The target was a NIPSNAP family containing protein from Pseudomonas.

Target sequence: MAGLKTTLLAFHLMTFAGLFMPSLTAHASPVETTVPAKKQDAVYQLRIYEIFETNKAAFHERFRDHAMRIMTRYGFDIIALWETKTDQRTEFVYLIKWPDANVMRQGWEKLMADQEWSAIKAKSAAEHGAMVGEIQEKVMTLTDYSLIPTGLPRP

Starting minibinder sequence: MSFFSNGKSLEEVIKELKEDLEDLEHLFELADSGAAYKMLAYMLKEFRVEVESLWDEVKDYDEDDPEIKKAKKEIKEIKTKLYVLMEDVAHPA

The predicted pose of the binder on its target:
Amino acid sequence: MAGLKTTLLAFHLMTFAGLFMPSLTAHASPVETTVPAKKQDAVYQLRIYEIFETNKAAFHERFRDHAMRIMTRYGFDIIALWETKTDQRTEFVYLIKWPDANVMRQGWEKLMADQEWSAIKAKSAAEHGAMVGEIQEKVMTLTDYSLIPTGLPRP
Amino acid sequence: MSFFSNGKSLEEVIKELKEDLEDLEHLFELADSGAAYKMLAYMLKEFRVEVESLWDEVKDYDEDDPEIKKAKKEIKEIKTKLYVLMEDVAHPA
């Protein structure tokens, strides 16, 4: 197995190449904007977190009592939240509606910079260790035949 | 106190882990692609093995020794920061 210092060197080389590539992608955007501006479609962000049976109660407490409130501060419109369990792992799944991709990116940037949230994550890690493993994501737009997802409570 | 075959003290090993963690935190600030985040997640998994191995060697020592008490505190601080960073690296939007 390569040591951490060898892996750090490989990472620096990779990061430099990645920084250079985004500039090329930015130059492609002007060609696509020669078409009249279209109304931006709402985007739906599905987040799938690996969570752990040993401490999922603490994960749910943190999400319910802290994360949701702070997320609402930055425009997160959470439609629904689920737990599911497979033979392989336990997952926490939630769906966020955004008015567009730019608002989504800005909302996440603000959340990750929020000092209250940073302090809460540090406290939970000190008390409970790791509570989240792998995160998977789908960013989606509705099909034109889709029903509109809402987070409205049932009567 | 020496925990490695190369004669490093416990204090020296902890200092090196702190420096490695600071490097990983800096790489997270620089990362801006899916490939960079995936590589960093791999590096963090390898780093976790090193940190947890040191913790396993130290955890059962008596904290009446001030050096051991300090070392356990510092390793717990490294673990806290490591686990926050692993969570932050796991696929930010």
């Amino acid at each position: 197995m390569a040591g951490l210092k060898t892996t750090l060197l490989a990472f620096h080389l990779m990061t430099f190449a990645g920084l250079f590539m985004p500039s090329l992608t930015a130059h492609a955007s002007p060609v696509e904007t020669t078409v009249p501006a279209k109304k931006q479609d709402a985007v739906y962000q599905l987040r799938i977190y690996e969570i752990f049976e040993t401490n999922k109660a603490a994960f749910h407490e943190r999400f319910r009592d802290h994360a949701m409130r702070i997320m609402t501060r930055y425009g997160f419109d959470i439609i629904a939240l689920w737990e599911t369990k497979t033979d392989q792992r336990t997952e926490f799944v939630y769906l966020i509606k955004w008015p567009d991709a730019n608002v989504m990116r800005q909302g996440w940037e603000k959340l990750m910079a929020d000092q209250e949230w940073s302090a809460i994550k540090a406290k939970s890690a000190a008390e409970h260790g790791a509570m989240v493993g792998e995160i998977q994501e789908k960013v989606m737009t509705l099909t034109d035949y889709s029903l509109i997802p809402t987070g409205l409570p049932r009567p | 106190m020496s925990f490695f075959s190369n004669g490093k003290s416990l204090e020296e090993v902890i200092k090196e882990l702190k420096e490695d963690l600071e490097d990983l935190e800096h790489l997270f600030e620089l990362a801006d692609s899916g490939a960079a985040y995936k590589m960093l997640a791999y590096m963090l998994k390898e780093f976790r093995v090193e940190v947890e191995s040191l913790w396993d060697e130290v955890k059962d020592y008596d904290e009446d020794d001030p050096e051991i008490k300090k070392a356990k505190k510092e390793i717990k601080e490294i673990k806290t920061k490591l686990y926050v960073l692993m969570e932050d690296v796991a696929h930010p939007a």

All structures and binding outcomes described here were computed predictions, not measurements.

The binder bearing E11Q/H91T was predicted to underperform the starting design, which was retained. Binder position 11 made no lasting target contact with either side chain. In helix 3, His91 had rested against target Ile135, whereas the smaller Thr91 only grazed target Arg47, Trp108 and Met112. Looser packing may have contributed, although the two replacements were not separated.

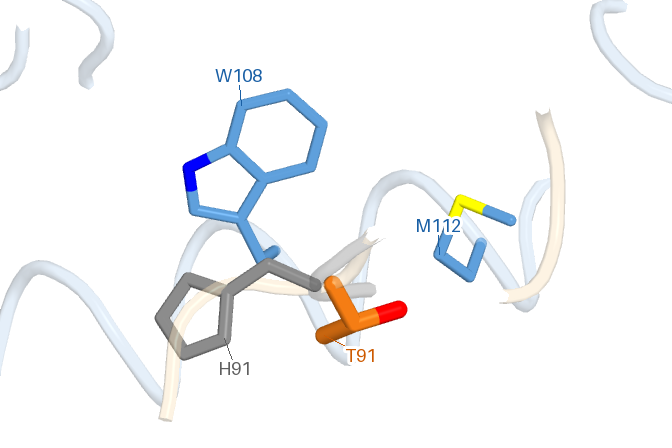
H91T with target Trp108 and Met112, the old binder overlaid on the new pose (old side chain gray, new orange, target residues blue). Here and below, any dashes link polar atoms that lie close in one sampled model; the text goes by what most predictions agree on, which may be fewer bonds.

The computed outcome of D20T/A35T/D88S was a loss of target engagement relative to the starting design. Binder Asp20 and Asp88 had formed salt bridges with target Lys5 and Lys121 and packed against target Leu4 and Met112, respectively, while Ala35 had brushed target Met14. The mutant could not be placed reliably, but neutral threonine and serine would be unable to preserve either charge pair.

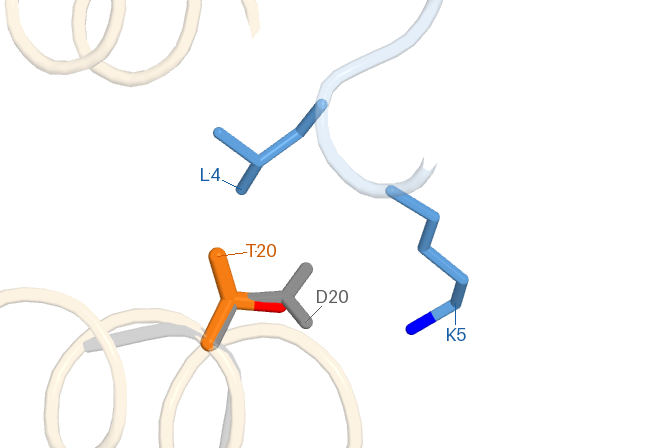
D20T with target Leu4 and Lys5, the mutant overlaid on the earlier design's pose.

For V84I/A93L, predicted binding worsened against the starting design. Binder Val84 had contacted Lys121 and Ala122 in a target helix, and Ile84 met target Ala125 instead, suggesting that the extra methyl group fitted the original site poorly. Leu93, in a binder loop, gained only marginal contact with target Met104 and Glu137.

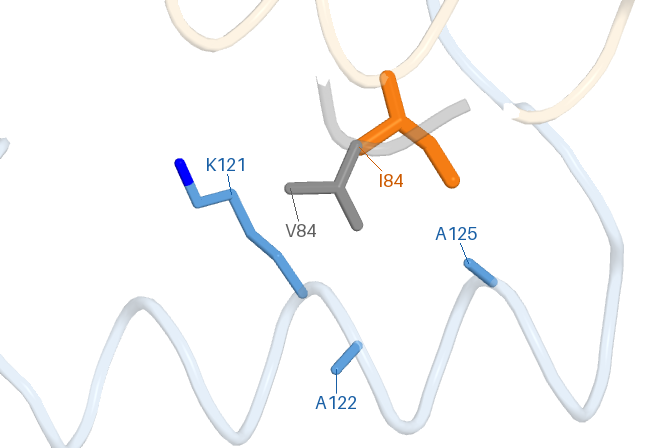
V84I with target Lys121, Ala122 and Ala125.

When modeled, Y42E/T80N appeared to impair binding, and the starting design remained the best design so far. Binder Tyr42 had packed against target Thr7, and Thr80 against target Ala122. Both replacements reduced the nonpolar surface available for such packing, a possible cause that the mutant's uncertain placement left unconfirmed.

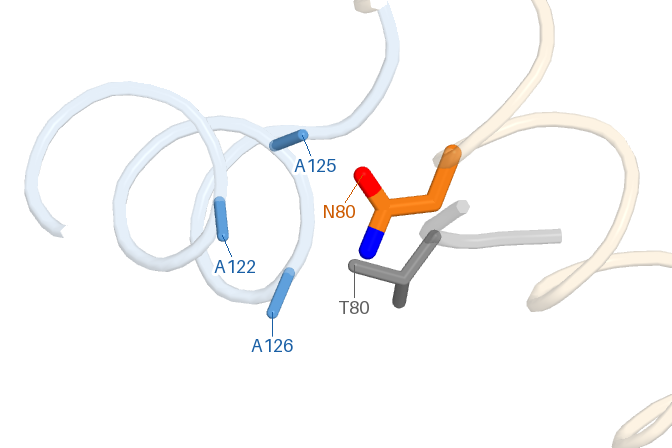
T80N with target Ala122, Ala125 and Ala126.

Mutant G34K/M39E gave a gain in predicted affinity and became the best design so far. In binder helix 2, Met39 had contacted target Phe11 and Met14, of which Glu39 kept only Met14. Position 34 had no stable partner before or after. The binder shifted, bringing its Asp20 and Glu50 against target Met1, so the benefit may have come from repositioning; contacts at the replaced sites did not explain it.

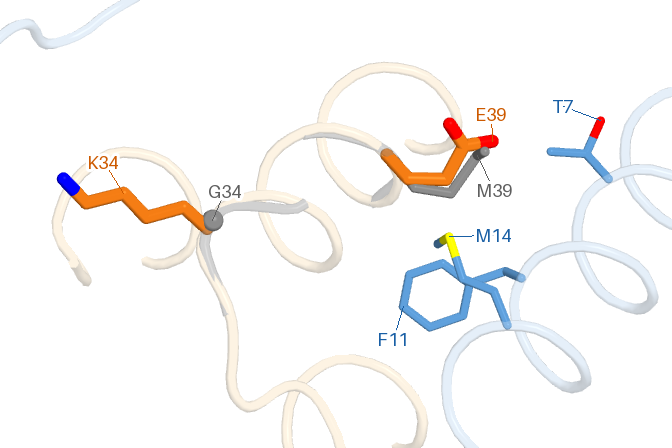
M39E and G34K with target Thr7, Phe11 and Met14.

With L24F/F28Y/E29K/E74Q added, the binder was predicted to outperform the best design so far, and all four replacements were carried forward. None of these positions had been in steady contact with the target in the preceding design, and afterwards only Tyr28 lightly touched target Met112. As the binder shifted again, its Thr80 gained target Ala125, while Asp20 lost packing with target Met1 and Leu4, and Ala36 with target Phe11. Closer seating of helix 3 may have helped, but no single replacement could be credited.

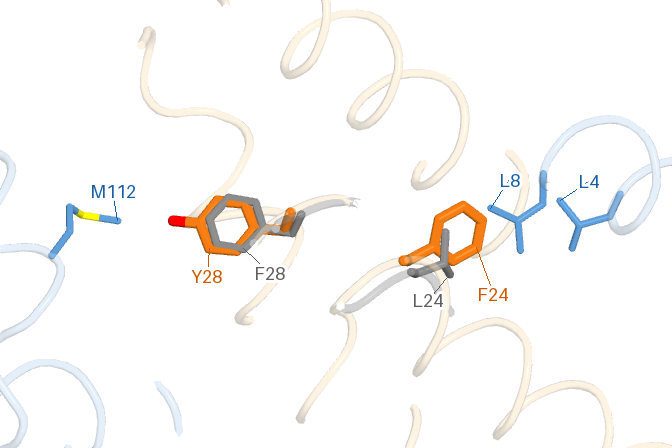
L24F and F28Y with target Leu4, Leu8 and Met112.

The predicted result of Y28I/S33L/D88I/A90M was a large loss of engagement, and the mutant was discarded. No dependable binding arrangement emerged. Binder Ile88 could not reproduce the salt bridge from Asp88 to target Lys121, and Met90 may have crowded target Ile135, against which the small Ala90 had fitted. Binder Tyr28 and Ser33 had offered little or no direct contact.

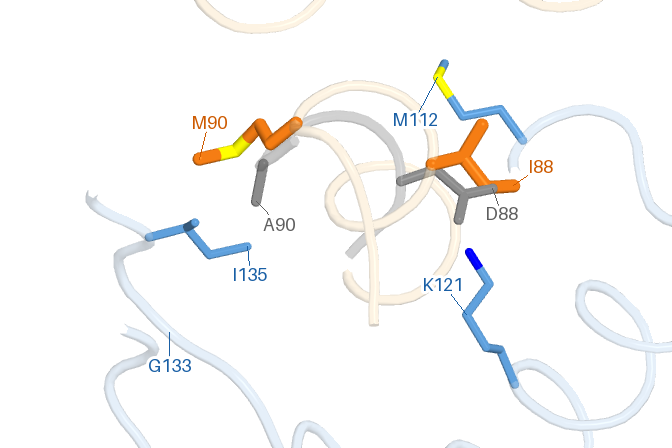
A90M and D88I with target Met112, Lys121, Gly133 and Ile135.

With A31L/E87Q, computed binding worsened sharply relative to the best design so far. Binder Glu87 had paired with target Arg62 and packed against target Val132, whereas Ala31 had only skimmed target Phe16. Glutamine is close to glutamate in size but lacks its charge, making loss of the salt bridge a plausible cause. However, the mutant's position was unresolved, and an effect of Leu31 could not be excluded.

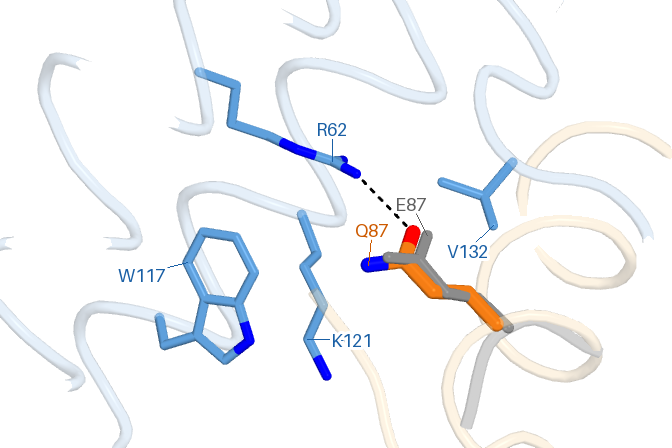
E87Q with target Arg62, Trp117, Lys121 and Val132.

Modeling of H26K/Y28F/T80N/H91S indicated strongly impaired binding, and the replacements were not kept. In the best design so far, binder His91 hydrogen-bonded to target Arg47 and packed against target Trp108, Met112 and Ile135; Ser91 retained only Trp108 and Met112. Binder Thr80 had lain against target Ala122, Ala125 and Ala126, but Asn80 moved to a target loop, contacting Gly129 and hydrogen-bonding to the Ala130 backbone. Binder Val84 also lost the target helix, and Lys26 and Phe28 made no stable contact. New interactions, including a salt bridge from binder Arg48 to target Glu50, apparently did not compensate.

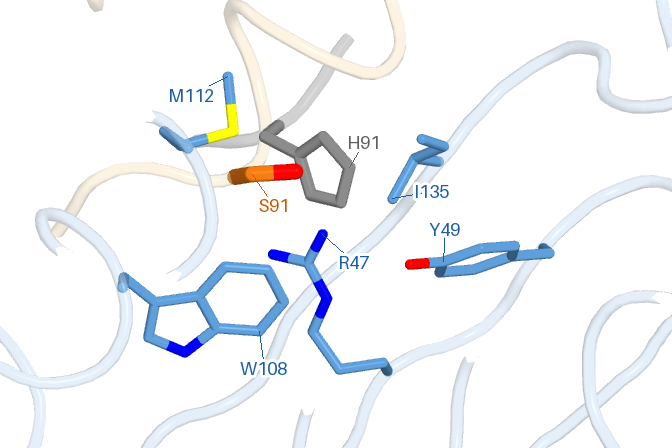
H91S with target Arg47, Tyr49, Trp108, Met112 and Ile135.

Mutant A35S/T80E showed a large drop in predicted affinity and was set aside. Binder position 35 had no persistent contact in either form. Of the three target alanines that Thr80 had touched, Glu80 kept only Ala126, although the shifted binder brought Tyr83 against target Ala125. A long, charged side chain probably suited this small nonpolar patch poorly.

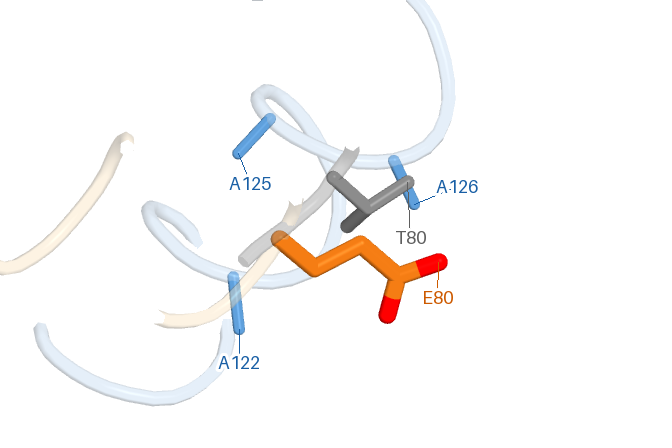
T80E with target Ala122, Ala125 and Ala126.

The binder carrying R48P/E87D was predicted to fall far below the best design so far. It could not be positioned with confidence. Binder Asp87 kept the negative charge but, being one methylene shorter, may not have reached target Arg62. Binder Arg48 had only grazed target Ala130, yet proline there could have distorted helix 2, so either replacement might have been responsible.

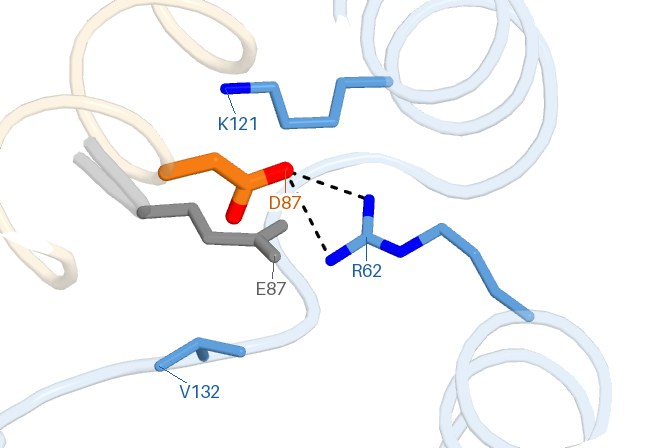
E87D with target Arg62, Lys121 and Val132.

The modeled effect of V84E/H91R was a large loss of engagement, leaving the best design so far unchanged. Binder Glu84 gave up the packing of valine against target Lys121 and Ala122. Arg91 made only glancing contact with target Arg47, Trp108 and Met112, perhaps because it brought a positive charge near Arg47. The binder shifted, and its Thr80 lost target Ala125 and Ala126. New salt bridges from binder Lys45 and Arg48 to target Glu134 and Glu50, respectively, did not appear to offset the lost packing.

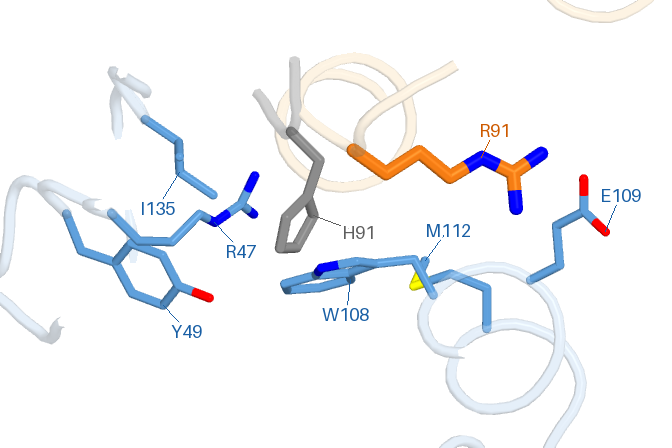
H91R with target Arg47, Tyr49, Trp108, Glu109, Met112 and Ile135.

In the case of Y28V/L30A/E50K/Y83R, predicted binding became far weaker, and the mutant was dropped. Binder Tyr83 had lain against Gly129 and Ala130 of the target loop, a surface likely to suit a flat ring better than a flexible, charged arginine. Binder Tyr28, Leu30 and Glu50 had only brushed target Met112, Phe16 and Met1, respectively. With four replacements and no trustworthy complex, the cause remained open.

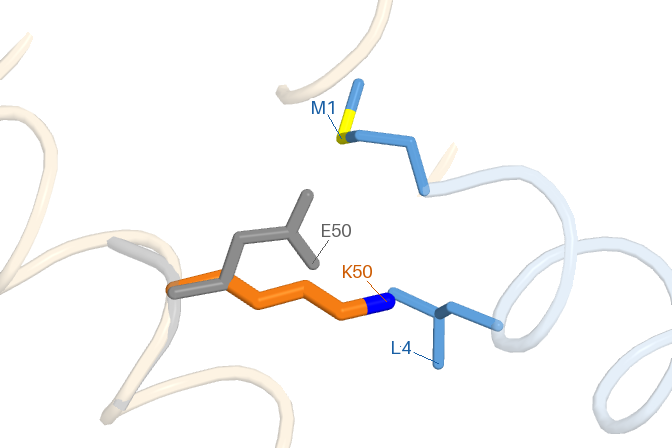
E50K with target Met1 and Leu4, the mutant overlaid on the earlier design's pose.

When A31M/T80A/H91T was modeled, it appeared to enhance binding, and it became the best design so far. Binder Ala80 stayed against target Ala125 and Ala126, consistent with a preference for a small side chain there. Thr91 lost target Ile135 but packed against target Trp108 and Met112, and its backbone hydrogen-bonded to target Arg47. Binder Met31 had no regular partner, while a shift paired binder Lys45 with target Glu134. Because H91T had earlier been part of a predicted loss, its effect may have depended on context, or the accompanying replacements may have decided both outcomes.

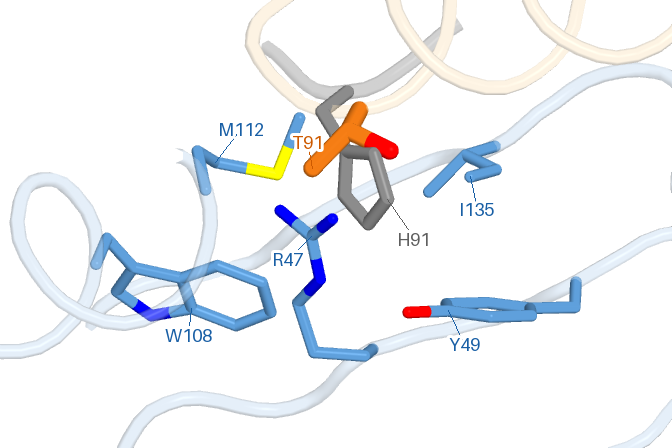
H91T with target Arg47, Tyr49, Trp108, Met112 and Ile135.

Mutant A80L/D88P/A90L produced a steep fall in predicted affinity and was not adopted. Its placement was unreliable. Binder Pro88 removed the charge that had paired with target Lys121 and probably disturbed helix 3. The leucines may also have been too bulky where binder Ala80 had met target Ala125 and Ala126, and Ala90 had met target Ile135.

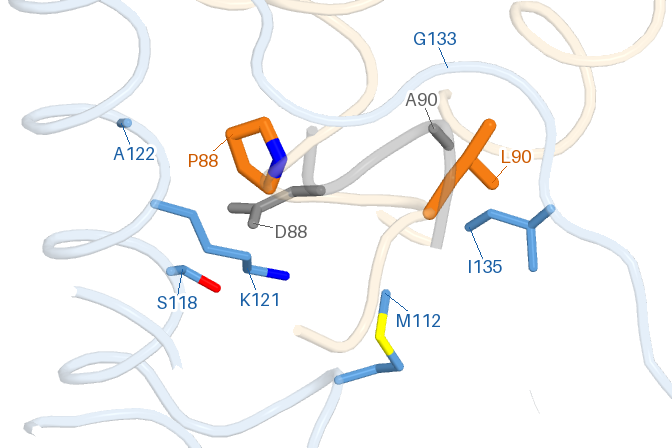
D88P and A90L with target Met112, Ser118, Lys121, Ala122, Gly133 and Ile135.

The best design overall carried L24F/F28Y/E29K/A31M/G34K/M39E/E74Q/T80A/H91T. It was predicted to bind far better than the starting design, with a confidently modeled interface.

Final sequence: MSFFSNGKSLEEVIKELKEDLEDFEHLYKLMDSKAAYKELAYMLKEFRVEVESLWDEVKDYDEDDPEIKKAKKQIKEIKAKLYVLMEDVATPA

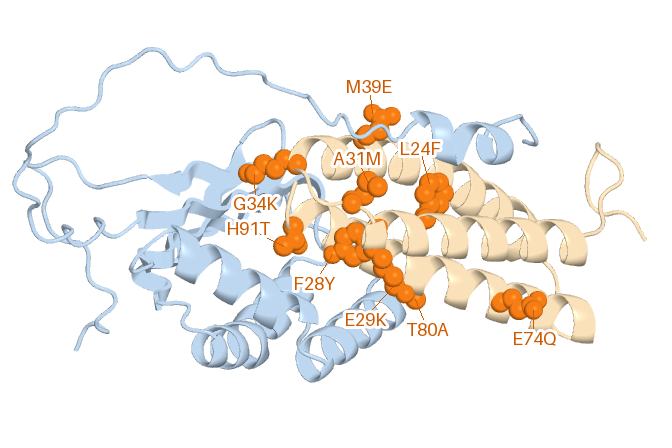
The final complex, with the target pale blue, the binder pale orange and side chains that differ from the start as orange spheres.

The predictions favored an interface carried by binder helix 3, although no replacement was tested alone. Its acidic residues Glu87 and Asp88 paired with target Arg62 and Lys121. Compact side chains supplied close packing: Ala80 on target Ala125 and Ala126, Val84 on target Ala122, and Ala90 on target Ile135. Aromatic Tyr83 covered target Gly129 and Ala130, and Thr91, like histidine before it, combined packing on target Trp108 and Met112 with a hydrogen bond to target Arg47.

Elsewhere in the final model, hydrophobic binder residues Phe24 and Leu27 met target Leu9, Leu27 also met target Leu13, and Met43 met target His12. Binder Asp20 and Glu50 paired with target Lys5, while Lys34 and Lys45 paired with target Glu137 and Glu134. The predictions disfavored mutants that neutralized binder Glu87 or Asp88, shortened Glu87, enlarged positions 80, 84 or 90, placed arginine at 83 or 91, or introduced proline into a helix.